The starting design is a 125-residue nanobody (VHH) that sits against a mostly helical face of its target, the DNA-binding transcriptional regulator ModE from Bacillota.

Starting design: QVQLVESGGGLVQTGGSLRLSCAASGRTFSRYSMGWFRQAPGKEREFVSSIFYIGGITFYANSVKGRFTISRDNAKNTVYLQMNSLKAEDTAVYYCAAVAGAPYNPYDPDEYKYWGQGTQVTVSS

Target: MDHLRYHLTVRLYRQDKSFGPGPMRLLRGVEEGGSLHQAAEAMGMSYSKAWTLLRKLEKEWGFTLLDRQPGGPKGGGSVLTPEGRDLLERYEAMCAQVEQAAQKAFAQYFQ

Modelled complex:
Amino acid sequence: MDHLRYHLTVRLYRQDKSFGPGPMRLLRGVEEGGSLHQAAEAMGMSYSKAWTLLRKLEKEWGFTLLDRQPGGPKGGGSVLTPEGRDLLERYEAMCAQVEQAAQKAFAQYFQ
Amino acid sequence: QVQLVESGGGLVQTGGSLRLSCAASGRTFSRYSMGWFRQAPGKEREFVSSIFYIGGITFYANSVKGRFTISRDNAKNTVYLQMNSLKAEDTAVYYCAAVAGAPYNPYDPDEYKYWGQGTQVTVSS
């Protein structure tokens, strides 16, 4: 049986480092668990790689994505900044809209 | 932390209807995208439908499009799956799933962090 399907990846660039699925999942992981270390671990990404990725994006986009959250069990944690949340929500909305258009086109040309 | 409890499953004849509910507790429901997946014996879990936290955006598996409708009521912290024109092939355990924000690939169960225990739907001829 033929199970033709497609897959999309959307990546946004201001300069060299893309904002795509990786940064999206990392930021949502921080929102849920309050820790960049734990969010990176859950993705199979080293903490140093996650930190370097986000710092590069912050420099390229011109605002911070995470702030320090005081008082966590490990003596500190992270939360999304208002700018980081806005970027993340806009990216997610764009991806959803693109996916709906892709499904329509896929049905039109390959079904 | 989010806990999900499905209800509304049962035995129904081919051509019949059922409405599944999934009650969510814990964090703010309005920031979560919700999905329905199902698993028949001996098969892998498959995507049924999802509804994003933004804009009422919905997705459906081709096998259920036109027959099933996903909806949400944020005031009740509940997502629904209205299943019409049921077929024997719809027999499965149905799972509610949730993720904060939007899943990047709404069809992929690995995108969803929280899962219910499942509710059995059996469609007999």

All structures and binding effects here are computed, not measured. Numbering is sequential along each chain and follows no antibody scheme.

The binder's CDR2 lays Phe52, Ile57 and Phe59 across target Ala96, Glu99 and Gln100, while its Tyr53 hydrogen-bonds to target Arg28 and Glu92. In CDR3, Tyr104 rests in a patch around target Pro21 and Met24. Binder Tyr32 and Tyr114 both hydrogen-bond to target Glu32. Each design is made from, and compared with, the best so far, called the template.

## Design 1: Ala100His

When Ala100His is introduced, the predicted complex is about as tight as before. In CDR3, alanine only grazes target Arg28 and Glu32. Histidine lies against target Glu31 and Glu32, but binder Tyr53 loses its hydrogen bond to Arg28, perhaps offsetting the gain. The template keeps alanine.

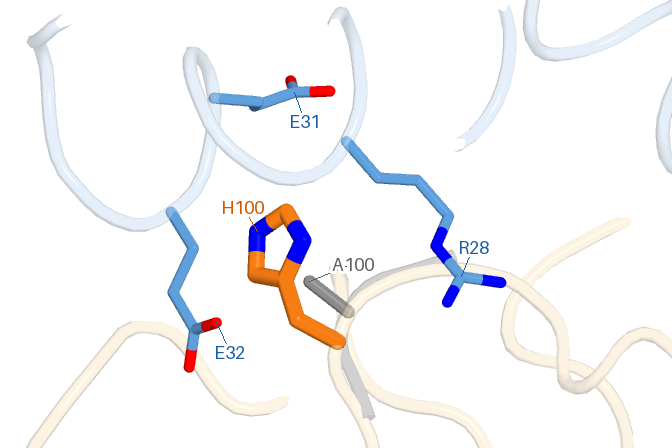
Ala100His, with the old side chain gray, the new one orange, and target Arg28, Glu31 and Glu32 blue. Here and below, any dashes link polar atoms that lie close in one sampled model; a bond that most other predictions lack is treated as absent in the text.

## Design 2: Ala100Thr

Introducing Ala100Thr leaves predicted affinity about level. Threonine hydrogen-bonds to target Glu32 and, through its backbone, to target Arg28, while binder Arg27 loses its bond to the Glu32 backbone. The exchange brings no evident benefit and is not kept.

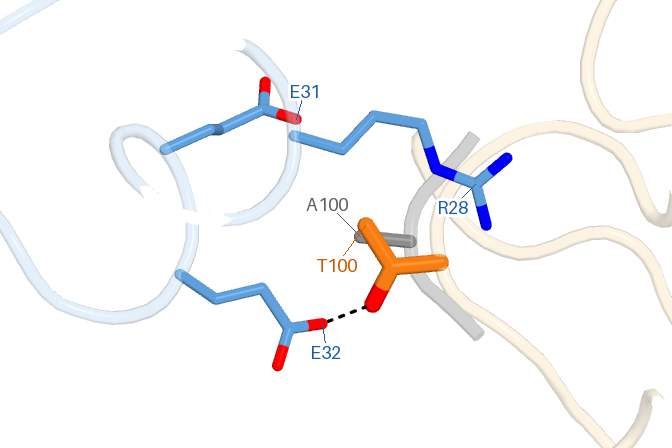
Ala100Thr beside target Arg28, Glu31 and Glu32.

## Design 3: Tyr107Leu and Lys113Asp

Against the template, Tyr107Leu with Lys113Asp is predicted to bind far more weakly. No reliable pose emerges, so any explanation of these CDR3 changes is inferred. Leucine cannot reproduce tyrosine's hydrogen bonds to target Glu99 and Gln103, and aspartate puts a negative charge where lysine brushes target Glu32. Both are dropped.

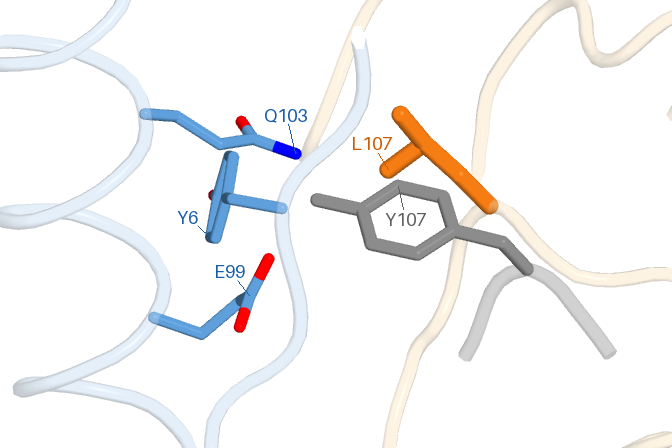
Tyr107Leu with target Tyr6, Glu99 and Gln103.

## Design 4: Tyr53Val and Tyr104Phe

Modeling suggests that, with Tyr53Val and Tyr104Phe, the binder loses much of its affinity. Its placement becomes uncertain. Valine cannot bridge target Arg28 and Glu92, and phenylalanine lacks the hydroxyl that bonds to the backbone of target Val10. Either loss could matter, and neither change is kept.

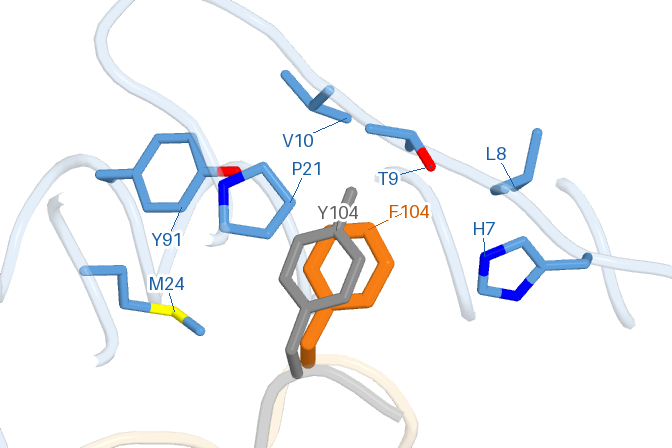
Tyr104Phe among target residues including Val10, Pro21, Met24 and Tyr91.

## Design 5: Ala102Val

For Ala102Val, the prediction is better binding. This CDR3 residue stays against target Glu92, though without alanine's backbone hydrogen bond. Elsewhere, the backbone of binder Thr58 gains a bond to target Gln103, while binder Phe59, Tyr104 and Tyr107 shed contacts. Valine may fill the space better, but these mixed shifts give no clear explanation. It enters the template.

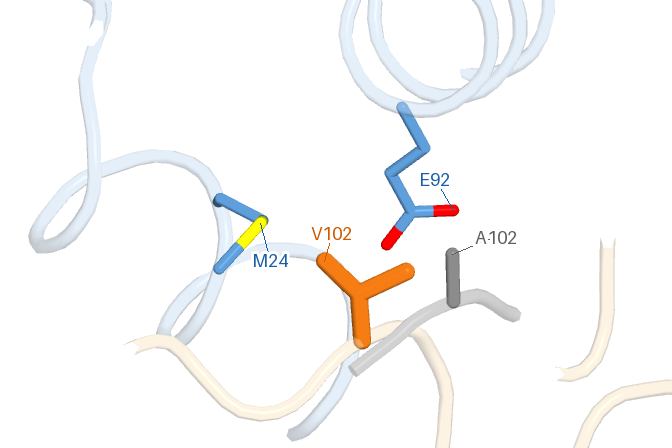
Ala102Val beside target Met24 and Glu92.

## Design 6: Tyr53Asn

When Tyr53Asn is introduced, the modeled complex is far weaker. Tyrosine leans on target Glu92 and hydrogen-bonds to both it and target Arg28. Asparagine is also polar but, like valine, probably lacks the reach and ring surface; there is no dependable pose to confirm this. Tyrosine stays.

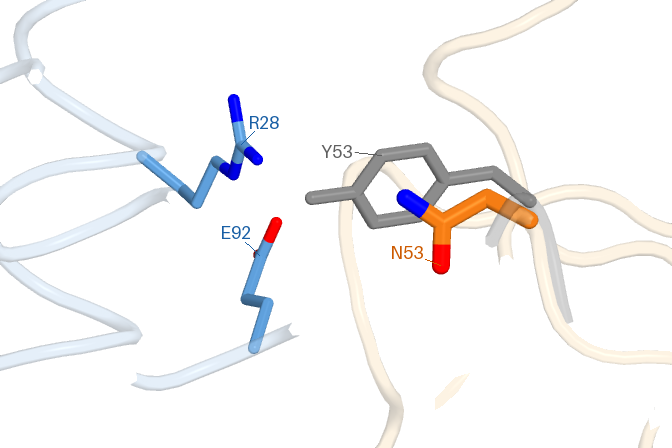
Tyr53Asn with target Arg28 and Glu92.

## Design 7: Ala100Leu

Introducing Ala100Leu raises predicted affinity. Where alanine hardly reaches the target, leucine lies across its Arg28, Glu31 and Glu32. Charged side chains have hydrocarbon stems, and leucine plausibly covers these more fully than histidine or threonine does. The change is carried forward.

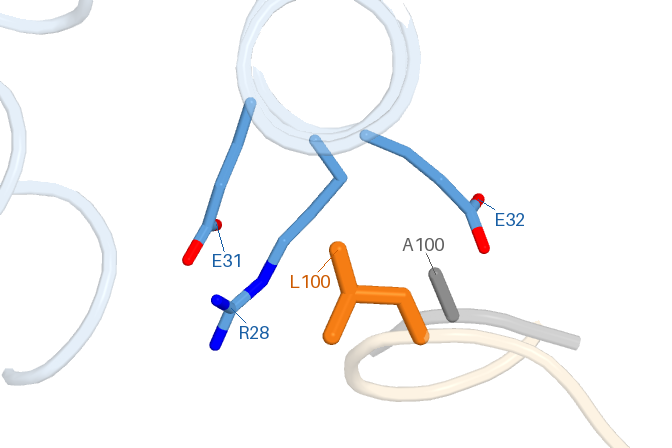
Ala100Leu beside target Arg28, Glu31 and Glu32.

## Design 8: Phe52Trp

Compared with the template, Phe52Trp gives stronger computed binding. Phenylalanine rests on target Ala96, whereas tryptophan also reaches target Cys95 and Glu99. The small Ala96 probably leaves room for a broad ring against the helix. Although binder Val102 loses contact with target Met24, Trp52 joins the template.

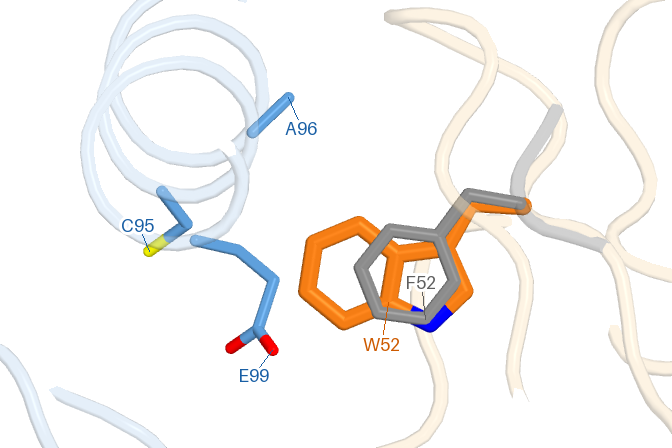
Phe52Trp with target Cys95, Ala96 and Glu99.

## Design 9: Gly101Lys

Modeling suggests that Gly101Lys costs the binder much of its affinity. This CDR3 glycine only skims target Arg28 and Glu92. Lysine presses on both and on target Leu88, and forms salt bridges with target Glu31 and Glu92, but binder Tyr53 loses its bond to Arg28. Despite the added contacts, a long side chain may crowd the site, or the loop may need glycine's flexibility. Glycine stays.

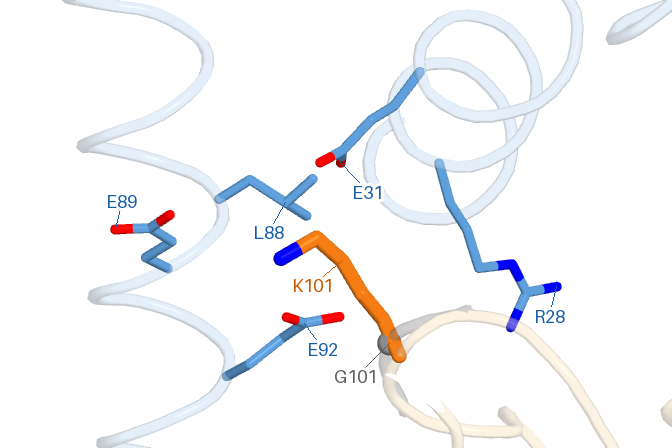
Gly101Lys among target Arg28, Glu31, Leu88, Glu89 and Glu92.

## Design 10: Tyr114Arg

For Tyr114Arg, the prediction is little difference. At the end of CDR3, tyrosine's packing and hydrogen bond with target Glu32 give way to a salt bridge with the same residue, and binder Lys113 stops resting against it. The trade appears even, and the template is unchanged.

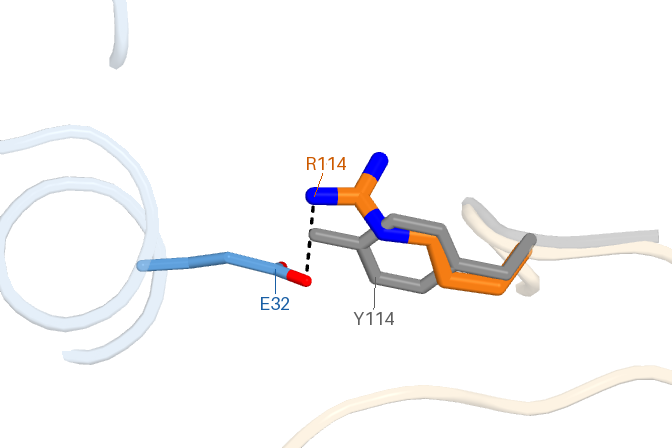
Tyr114Arg beside target Glu32.

## Design 11: Ile57Leu and Gly101Tyr

When Ile57Leu and Gly101Tyr are introduced, the predicted complex is far weaker. Leucine keeps isoleucine's contacts with target Ala96, Glu99 and Gln100. Tyrosine settles among target Arg28, Glu31, Leu88 and Glu92, and binder Tyr53 again loses its bond to Arg28. The resemblance to Gly101Lys points to bulk at 101, although the changes are not tested separately. Both are discarded.

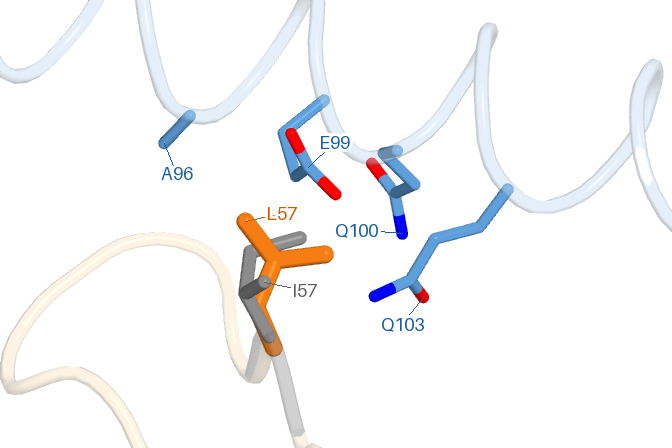
Ile57Leu with target Ala96, Glu99, Gln100 and Gln103.

## Design 12: Ile57Met and Leu100Arg

Introducing Ile57Met and Leu100Arg sharply lowers predicted affinity. Methionine extends isoleucine's contacts to target Gln103, and arginine keeps leucine's partners while adding a salt bridge to target Glu31. Binder Tyr53 loses its bond to target Arg28, but design 1 tolerates that loss, so the contacts do not readily explain the drop. Neither change is kept.

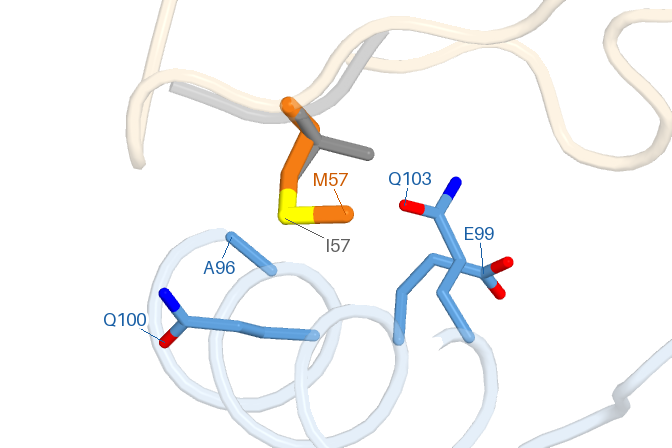
Ile57Met with target Ala96, Glu99, Gln100 and Gln103.

## Design 13: Leu100Val

Relative to the template, Leu100Val is predicted to bind more weakly. Valine still meets target Arg28 and Glu32 but falls short of target Glu31, suggesting that leucine's extra length matters. Leucine stays.

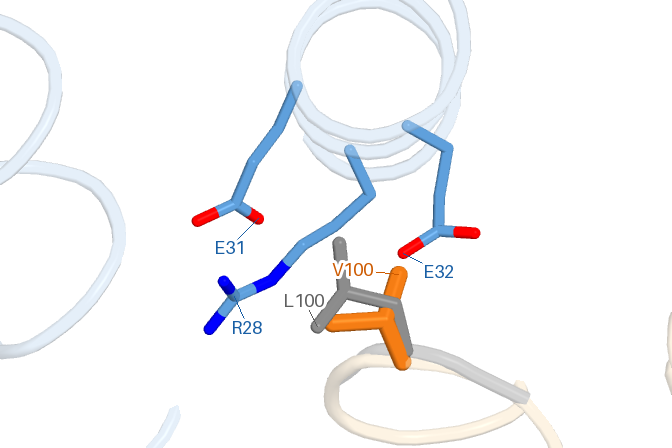
Leu100Val beside target Arg28, Glu31 and Glu32.

## Design 14: Ile54Tyr and Lys113Arg

Modeling suggests a large loss of affinity upon Ile54Tyr and Lys113Arg. In CDR2, tyrosine keeps isoleucine's contact with target Ala93 and adds target Ala96. Arginine largely gives up lysine's contact with target Glu32. These modest differences leave the size of the loss unexplained, and both changes are dropped.

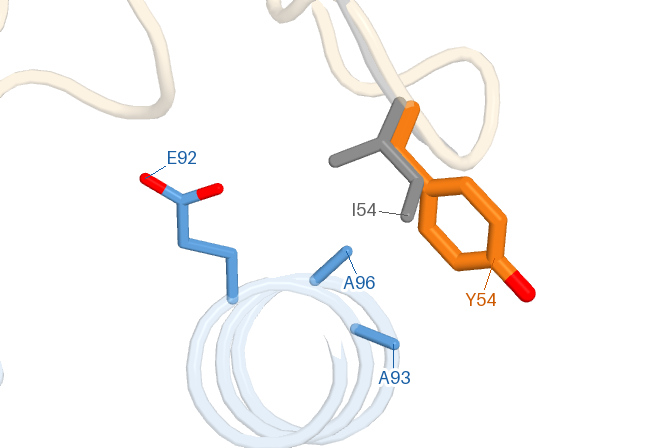
Ile54Tyr with target Glu92, Ala93 and Ala96.

## Design 15: Arg31Ser

For Arg31Ser, the prediction is worse binding. In the template, this CDR1 arginine sits near the like charges of target Arg28 and Arg85 but forms salt bridges with target Glu31 and Glu89. Serine instead hydrogen-bonds to target Glu32; the binder shifts, and its Tyr32 and Tyr53 lose hydrogen bonds. The salt bridges seem to outweigh the repulsion, and arginine stays.

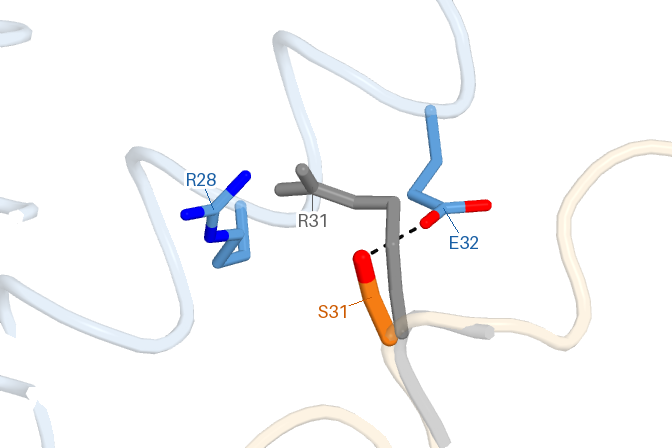
Arg31Ser beside target Arg28 and Glu32, with the old binder laid onto the new pose.

## Design 16: Arg27Gly and Tyr104Arg

When Arg27Gly and Tyr104Arg are introduced, the predicted complex is tighter. Position 27, in CDR1, makes no lasting target contact before or after. At 104, arginine keeps target Pro21 and trades target His7 and Thr9 for Arg25, while the backbones of binder Leu100 and Val102 gain hydrogen bonds to that same Arg25. CDR3 may be better seated, but neither change can be credited alone. Both are kept.

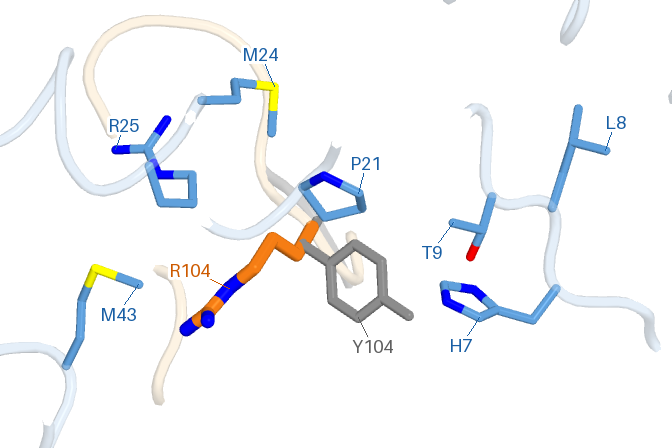
Tyr104Arg among target residues including His7, Thr9, Pro21 and Arg25.

## What the predictions favor

The best design combines Arg27Gly, Phe52Trp, Ala100Leu, Ala102Val and Tyr104Arg. It is predicted to bind far better than the starting design, with a confidently modeled interface.

Final design: QVQLVESGGGLVQTGGSLRLSCAASGGTFSRYSMGWFRQAPGKEREFVSSIWYIGGITFYANSVKGRFTISRDNAKNTVYLQMNSLKAEDTAVYYCAAVLGVPRNPYDPDEYKYWGQGTQVTVSS

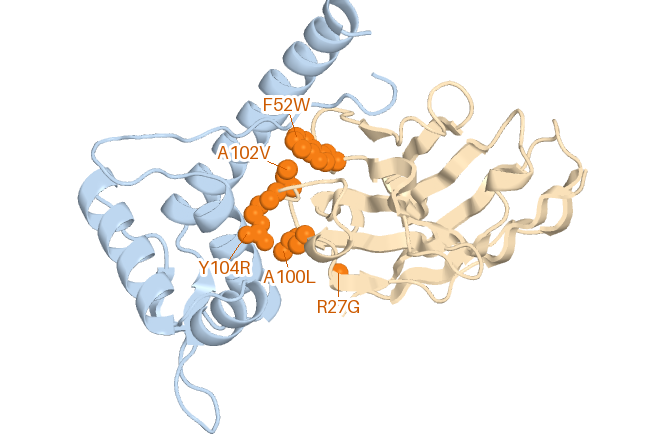
The whole final complex, with the target pale blue, the binder pale orange and side chains that differ from the start as orange spheres.

Against this target, the predictions favor well-fitted nonpolar side chains, even over charged surface: a broad tryptophan at binder position 52 over target Ala96, leucine at 100 spanning target Arg28, Glu31 and Glu32, and valine at 102 against target Glu92. They also favor keeping binder Tyr53 to bridge target Arg28 and Glu92, and binder Arg31 to pair with target Glu31 and Glu89. Position 114 accepts tyrosine or arginine opposite target Glu32, while arginine at 104 is supported only alongside glycine at 27.

The predictions argue against shortening binder residues 31, 53 or 100, or replacing Gly101 with a bulky side chain. The paired changes involving binder Ile54, Ile57, Tyr107 and Lys113 also fare badly, though their individual effects are unresolved. Added contacts, even salt bridges, do not by themselves mean tighter predicted binding.